Mutating a nanobody against phytoene dehydrogenase

The target was phytoene dehydrogenase from Eubacteriales, possibly a single domain of it: MTTDNGPCVIVTFHTTAEAMATEKICRKNEIEGRLISVPRNLSADCGIAWKGPKKTRKRLEEALETNRIEFDGVYEMVF

The starting nanobody, with residues numbered sequentially along the chain: QVQLVESGGGLVQAGGSLRLSCAASGRTDSVRGVGWFRQAPGKEREFVAAINWLKDTTYYADSVKGRFTISRDNAKNTVYLQMNSLKPEDTAVYYCAAKHSSLNLDIPRRYKYWGQGTQVTVSS

Predicted starting complex, target first:
């Protein structure tokens, strides 16, 4: 992981399939971000999370809803 | 990030009515589903009713359909459960829950945020 500590949005998931589908949809829709290990201060059923720029949060949530991808939680932080 | 507070529980005779309220606060702009669940002693938490936050579509367990109505106040972050024709079998702690998706609204494990619960007791 790079040492970039800018503001970001973190999405956690119930399943690995949700995380992988999120990456695929974000690539197709040019939504910036990548899969990471879930930060230690967060709790999630799946150990993989999505990390993207804070400014993309609304676009990300809309894409997930439109593509029927369920997720666990969404968090804004400096990471 | 989202706090839920239930109110309106109490003791009521069979055939009576109660209205439960669930007040949501915090970062509610990403909530997509809200549901009511109930749990009687020694039993697993059971789905009661849910509402799709974007479309206002409602869903009910078969055991409450026709008797309970879920609704929300568009001007407030508040969801209601109107419970009519109450039966002793409806006695339980009722929980409000919220999630970030409009899918799987009847599955308790899929809800991220939970209220503290409010007791409903229906006597003969």
């Amino acid at each position: 992981m790079t040492t970039d500590n800018g503001p970001c949005v973190i999405v956690t998931f119930h399943t690995t399939a949700e995380a992988m589908a999120t990456e695929k949809i974000c690539r197709k829709n040019e939504i910036e971000g990548r899969l990471i290990s879930v930060p230690r201060n967060l709790s999630a059923d799946c150990g993989i999370a999505w990390k993207g720029p804070k400014k993309t949060r609304k676009r990300l949530e809309e894409a997930l809803e439109t593509n029927r991808i369920e997720f666990d939680g969404v968090y804004e932080m400096v990471f | 990030q989202v706090q839920l507070v239930e109110s309106g529980g109490g003791l009521v005779q069979a055939g009576g009515s109660l209205r439960l309220s669930c007040a949501a606060s915090g970062r509610t702009d990403s909530v997509r589903g809200v549901g009511w669940f109930r749990q009687a002693p020694g039993k697993e938490r059971e789905f009661v009713a849910a509402i799709n936050w974007l479309k206002d579509t409602t869903y009910y367990a078969d055991s409450v359909k026709g008797r309970f109505t879920i609704s929300r106040d568009n001007a407030k972050n508040t969801v209601y459960l109107q419970m009519n024709s109450l039966k002793p079998e409806d006695t339980a702690v009722y929980y409000c829950a919220a999630k970030h998706s409009s899918l799987n609204l009847d599955i308790p494990r899929r809800y991220k945020y939970w209220g503290q619960g409010t007791q409903v007791t229906v006597s003969s």

All structures and effects on binding here were computational predictions, not measurements.

Trial 1 combined R27Y in CDR1 with K112I in CDR3, and the modelled complex seemed more loosely bound. The binder's Arg27 had formed a salt bridge with target Glu76, while its Lys112 had paired with target Asp72 and hydrogen-bonded to Tyr75. The variant had no reliable pose. Losing positive charge opposite these acidic residues was a plausible cause, though the mutations could not be judged separately.

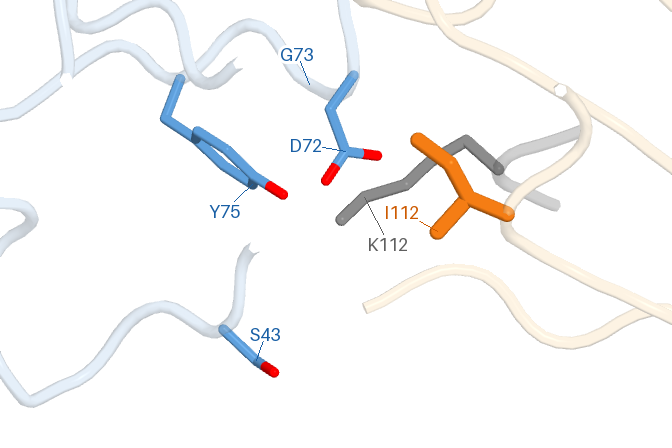
K112I beside target Asp72, Gly73 and Tyr75, with the old side chain gray, the new one orange and target residues blue. Each close-up shows one of several predicted models, with close polar atoms joined by dashes; a bond that most other predictions lack is treated as absent in the text.

Trial 2 made S101R in CDR3, giving a weaker predicted hit than the baseline. Ser101 had rested against target Glu70, and with arginine the binder could not be placed with confidence. Despite the favorable charge, the longer side chain may not have fitted.

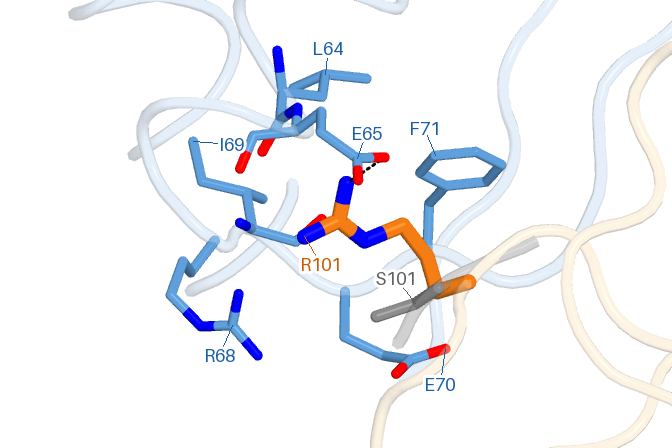
S101R with target Glu65, Arg68, Glu70 and Phe71.

Trial 3 introduced V34M in CDR1, K55R in CDR2 and I107L in CDR3, which produced no net change in predicted binding. None of these positions touched the target consistently, before or after. The binder's Leu103 picked up a contact with target Glu70, but the starting design remained the baseline.

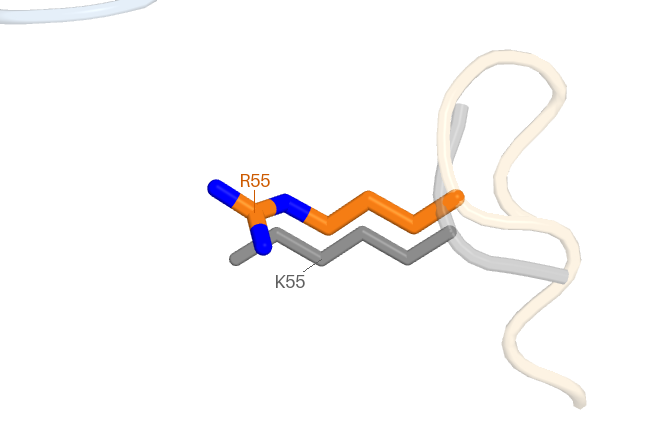
K55R, with no target residue near enough to be drawn.

Trial 4 made L103V in CDR3, and the modelled complex seemed more tightly bound. Leucine had packed against target Arg68, whereas valine reached both Arg68 and Glu70. The shorter, branched side chain perhaps sat more snugly against the nonpolar stems of these loop residues. L103V entered the baseline.

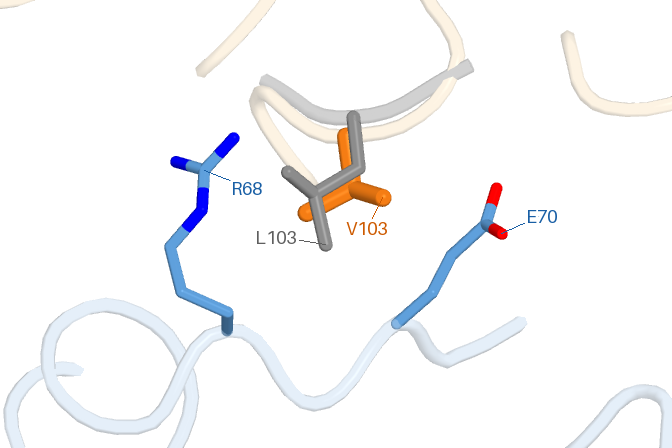
L103V with target Arg68 and Glu70.

Trial 5 made R110I in CDR3, yielding a stronger predicted hit. Arg110 had touched target His14 and formed a salt bridge with Glu70, while isoleucine simply packed against Glu70. Elsewhere, the binder's Arg32 gained a salt bridge with target Glu61, though close to the like-charged Arg57, and its Asn52 gained a hydrogen bond to Glu65. Binder Arg27 moved away from target Glu76 and Arg57, and binder His100 stopped packing on Val74. The benefit may therefore have come from the binder settling differently. R110I was carried forward.

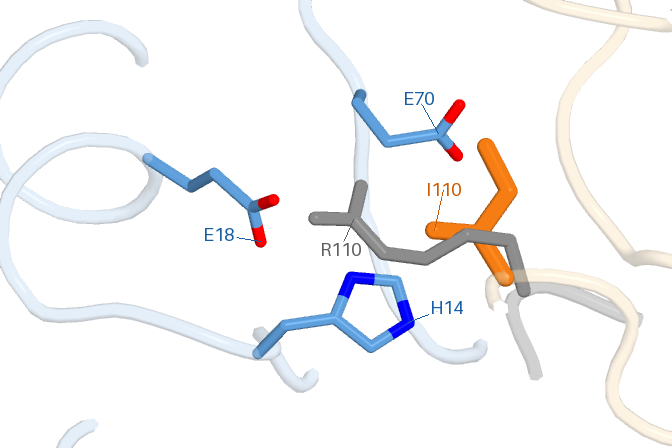
R110I with target His14, Glu18 and Glu70.

Trial 6 introduced N104S in CDR3, which produced a large loss in predicted binding. Asn104 had hydrogen-bonded to target Glu70, which serine only grazed, and the bond between binder Ser30 and target Arg57 also disappeared. Serine was probably too short to stand in for the amide.

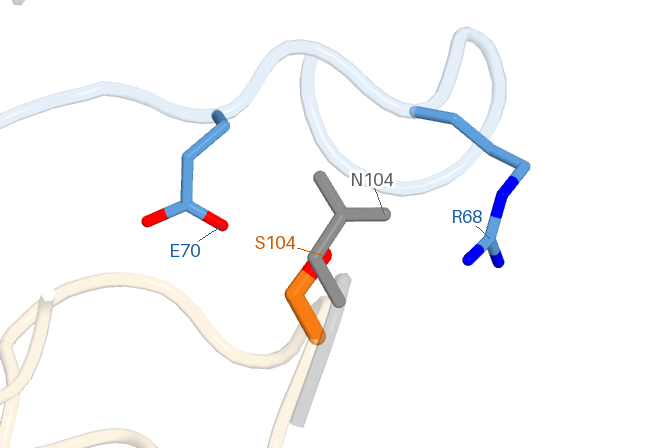
N104S with target Arg68 and Glu70.

Trial 7 combined K99Y, H100K and K112L in CDR3, and the complex was predicted to be much more loosely bound. In the baseline, Lys99 and Lys112 had formed salt bridges with target Glu70 and Asp72, respectively. His100 had lain against target Gly73 and hydrogen-bonded to the backbone of Val74. No dependable pose emerged, and the loss could not be assigned to any one mutation.

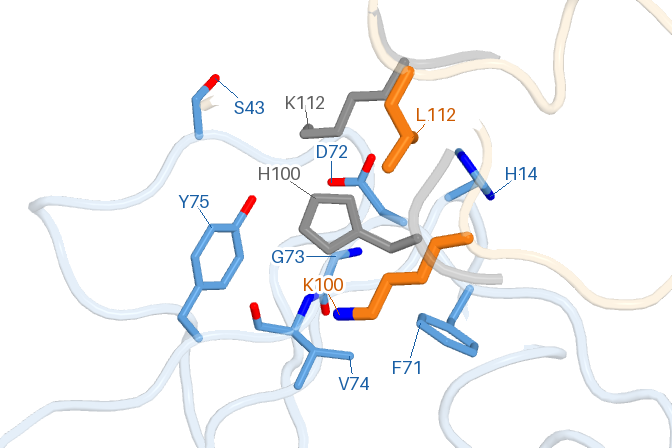
H100K and K112L, laid onto the earlier design's pose, with target Asp72, Gly73, Val74 and Tyr75.

Trial 8 combined S30Q and R32K in CDR1 with V103Y in CDR3, giving a far weaker predicted hit. Ser30 had hydrogen-bonded to target Arg57, Arg32 had paired with Glu61, and Val103 had packed against Arg68 and Glu70. The variant's placement was uncertain. Crowding by tyrosine was one possible cause, and lysine's shorter reach another.

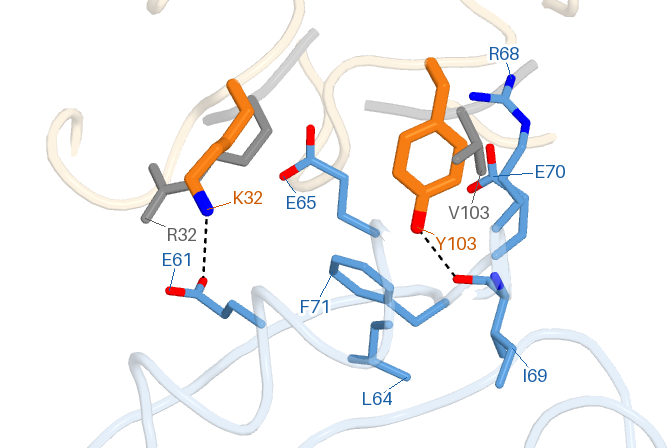
V103Y and R32K with target Glu61, Glu65, Arg68 and Glu70.

Trial 9 introduced R27N and S30P in CDR1, which produced a large gain in predicted binding. Position 27 had no lasting target contact with either side chain. Proline gave up serine's hydrogen bond to target Arg57 and only brushed Arg57 and Val74, but the neighboring binder residue Asp29 now formed a salt bridge with Arg57. A stiffer loop or the removal of a positive charge could have favored that pairing. Both mutations joined the baseline.

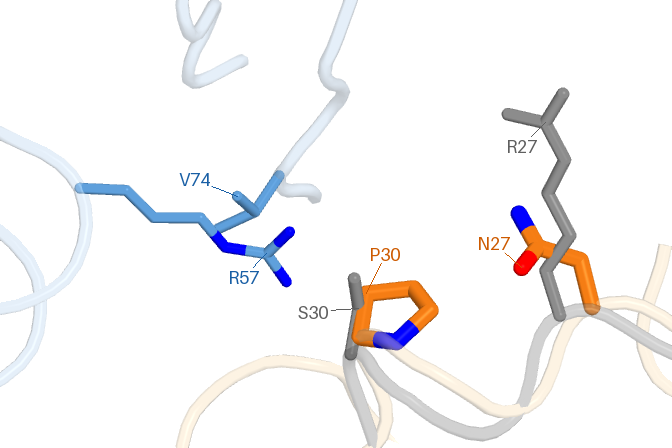
S30P and R27N with target Arg57 and Val74.

Trial 10 made S101K in CDR3, and the modelled complex seemed far more loosely bound. Ser101 by then hydrogen-bonded to target Glu70 and packed against Phe71, whereas the lysine variant found no convincing pose. Together with the arginine result, this suggested a site with room for a small polar group but not a long charged one.

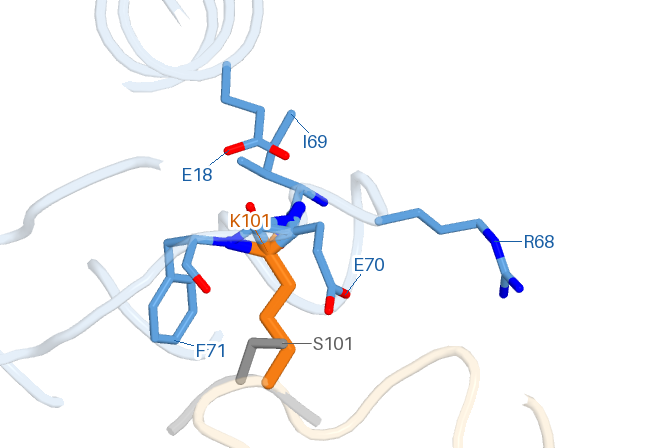
S101K with target Arg68, Glu70 and Phe71.

Trial 11 made K55R alone in CDR2, giving a predicted hit comparable to the baseline. Lys55 had by now come to pack against target Glu65 and form a salt bridge with it, and arginine did the same. Either positive side chain apparently suited this helix, and the baseline kept lysine.

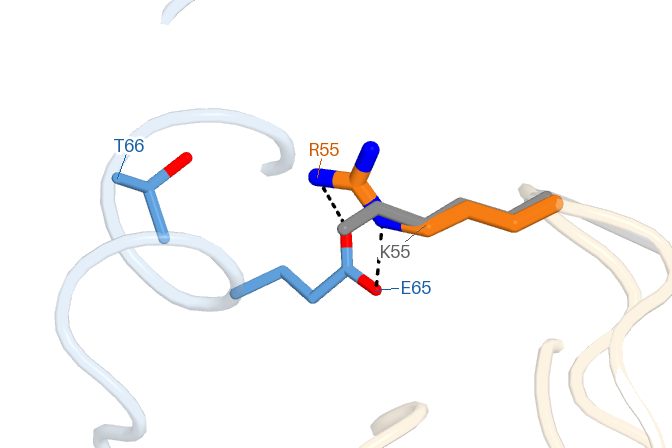
K55R with target Glu65 and Thr66.

Trial 12 introduced I110L in CDR3, which produced no net change in predicted binding. Leucine packed against target Glu70 as isoleucine had, suggesting that the branching of this medium-sized nonpolar side chain mattered little. Isoleucine was retained.

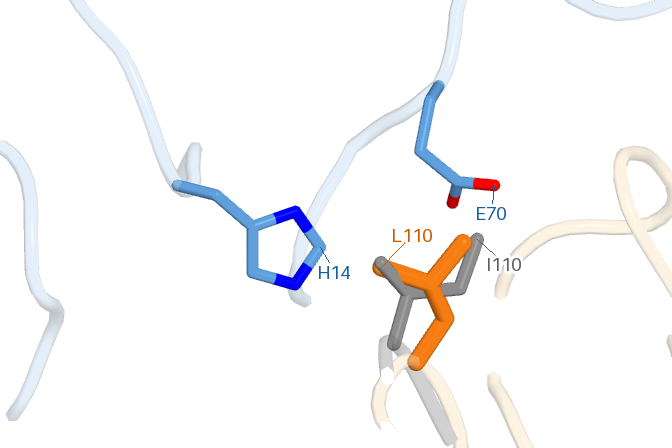
I110L with target His14 and Glu70.

Trial 13 made H100L in CDR3, and the modelled complex seemed much more loosely bound. His100 had packed against target Gly73 and hydrogen-bonded to the Val74 backbone, and with leucine the pose became unreliable. A flat, polar ring probably suited this stretch of strand, where glycine leaves the backbone accessible, better than a branched hydrocarbon did.

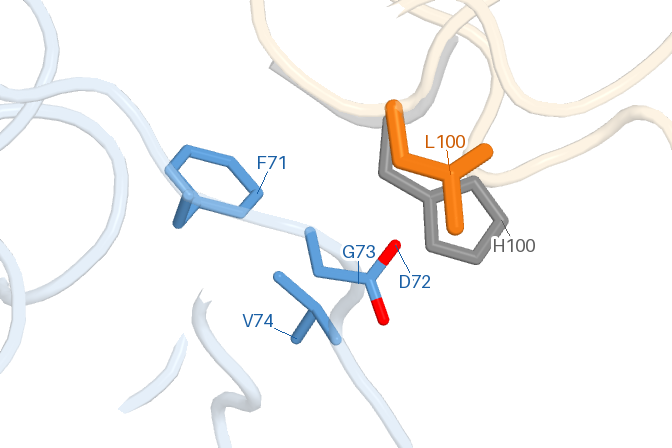
H100L with target Phe71, Asp72, Gly73 and Val74.

Trial 14 made V31I in CDR1, yielding a predicted hit on a par with the baseline. Neither side chain made regular contact with the target, so the extra carbon presumably had little to act on. The baseline was unchanged.

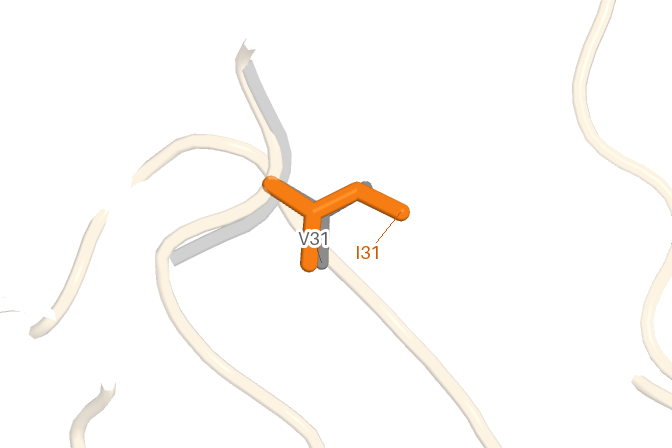
V31I, with no target residue near enough to be drawn.

Trial 15 introduced R32Y in CDR1, which produced a large loss in predicted binding. Arg32 had formed a salt bridge with target Glu61, which tyrosine scarcely reached. Hydrogen bonds from binder His100 to the target's Val74 backbone and from binder Lys112 to Tyr75 were lost as well. The salt bridge seemed to help position the whole binder, outweighing any repulsion from target Arg57.

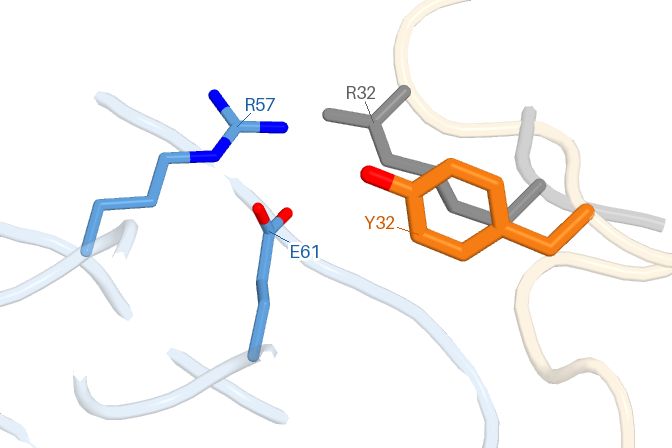
R32Y with target Arg57 and Glu61.

Trial 16 combined R32P in CDR1 with K55I in CDR2, and the complex was predicted to be far more loosely bound. The mutations removed the positive partners of target Glu61 and Glu65, and no trustworthy pose remained. This agreed with a need for Arg32, but left the effect of K55I unresolved.

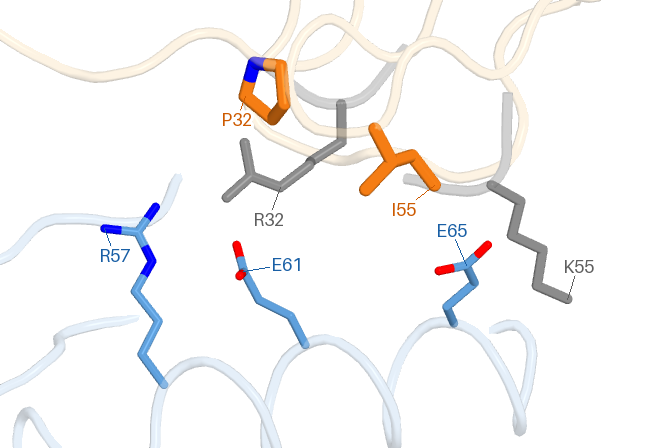
R32P and K55I with target Arg57, Glu61 and Glu65.

Trial 17 combined H100R and V103F in CDR3, giving a much weaker predicted hit. Arginine lost histidine's contacts with target Gly73 and Val74, lying instead against Phe71 and near the like-charged Arg57. Phenylalanine kept valine's contacts with target Glu65, Arg68 and Glu70 and added Ile69. Binder Asp29 lost its salt bridge with Arg57. The added packing evidently did not compensate, though neither mutation could be blamed alone.

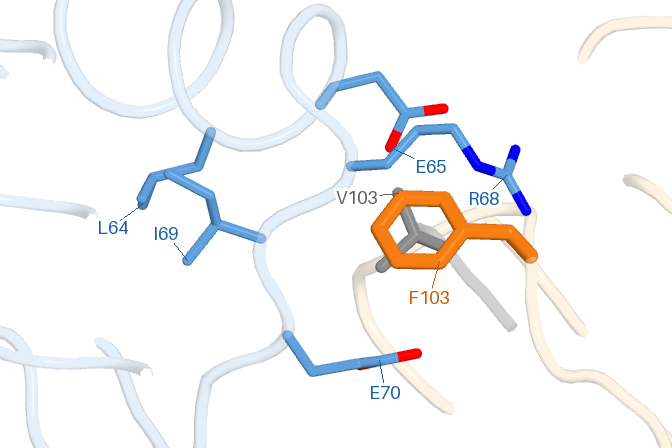
V103F with target Glu65, Arg68, Ile69 and Glu70.

Trial 18 introduced V31I in CDR1 with W53L and K55R in CDR2, which produced a gain in predicted binding. Positions 31 and 53 had no persistent target contact before or after. Arg55 preserved lysine's packing and salt bridge with target Glu65 and added a hydrogen bond to Thr66, while binder Lys112 lost its bond to Tyr75. V31I and K55R had each been neutral alone, so W53L or the combination may have adjusted the loops, but the contacts did not settle which. All three mutations were kept.

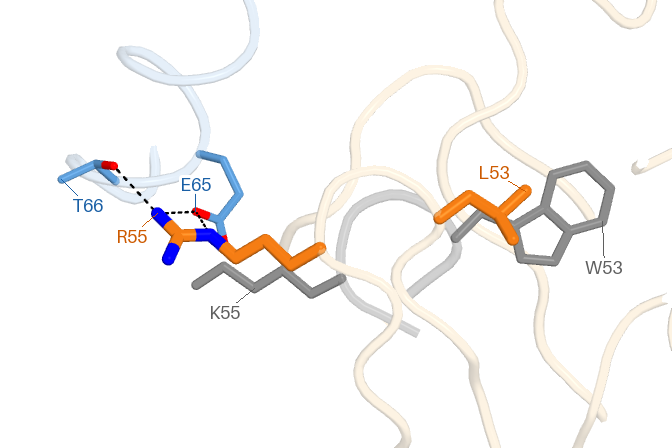
K55R and W53L with target Glu65 and Thr66.

That variant was the best overall, with a confidently modelled interface and far stronger predicted binding than the start. It carried R27N, S30P, V31I, W53L, K55R, L103V and R110I: QVQLVESGGGLVQAGGSLRLSCAASGNTDPIRGVGWFRQAPGKEREFVAAINLLRDTTYYADSVKGRFTISRDNAKNTVYLQMNSLKPEDTAVYYCAAKHSSVNLDIPRIYKYWGQGTQVTVSS

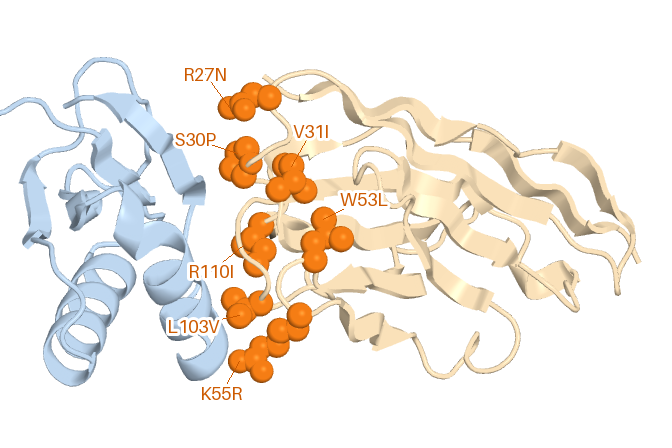
The whole final complex, with the target pale blue, the binder pale orange and side chains that differ from the start as orange spheres.

The predictions favored a binder that met this largely acidic surface with well-placed positive and polar groups. Along the target's helix, that meant binder Arg32 opposite Glu61, and Asn52, Leu54 and a basic residue at position 55 around Glu65. The target's positive Arg57 was matched by binder Asp29, a pairing that appeared when Asn27 and Pro30 arrived together.

At the target's loop, Glu70 was the hub, taking a salt bridge from binder Lys99 and hydrogen bonds from Ser101 and Asn104. Modest nonpolar side chains were favored around it, with valine at binder position 103 and isoleucine or leucine at 110. Along the target's strand, the preferred designs kept binder His100 against Gly73 and the Val74 backbone, and Lys112 opposite Asp72, although neither that lysine nor Lys99 was tested alone.

The predictions argued against long basic side chains at binder position 101, shortening Asn104, and replacing Arg32 or His100. Aromatic rings at 103 were also suspect, though only tried alongside other mutations. Positive charge appeared useful only where it fitted, since exchanging Arg110 for isoleucine cost a salt bridge and still improved predicted binding.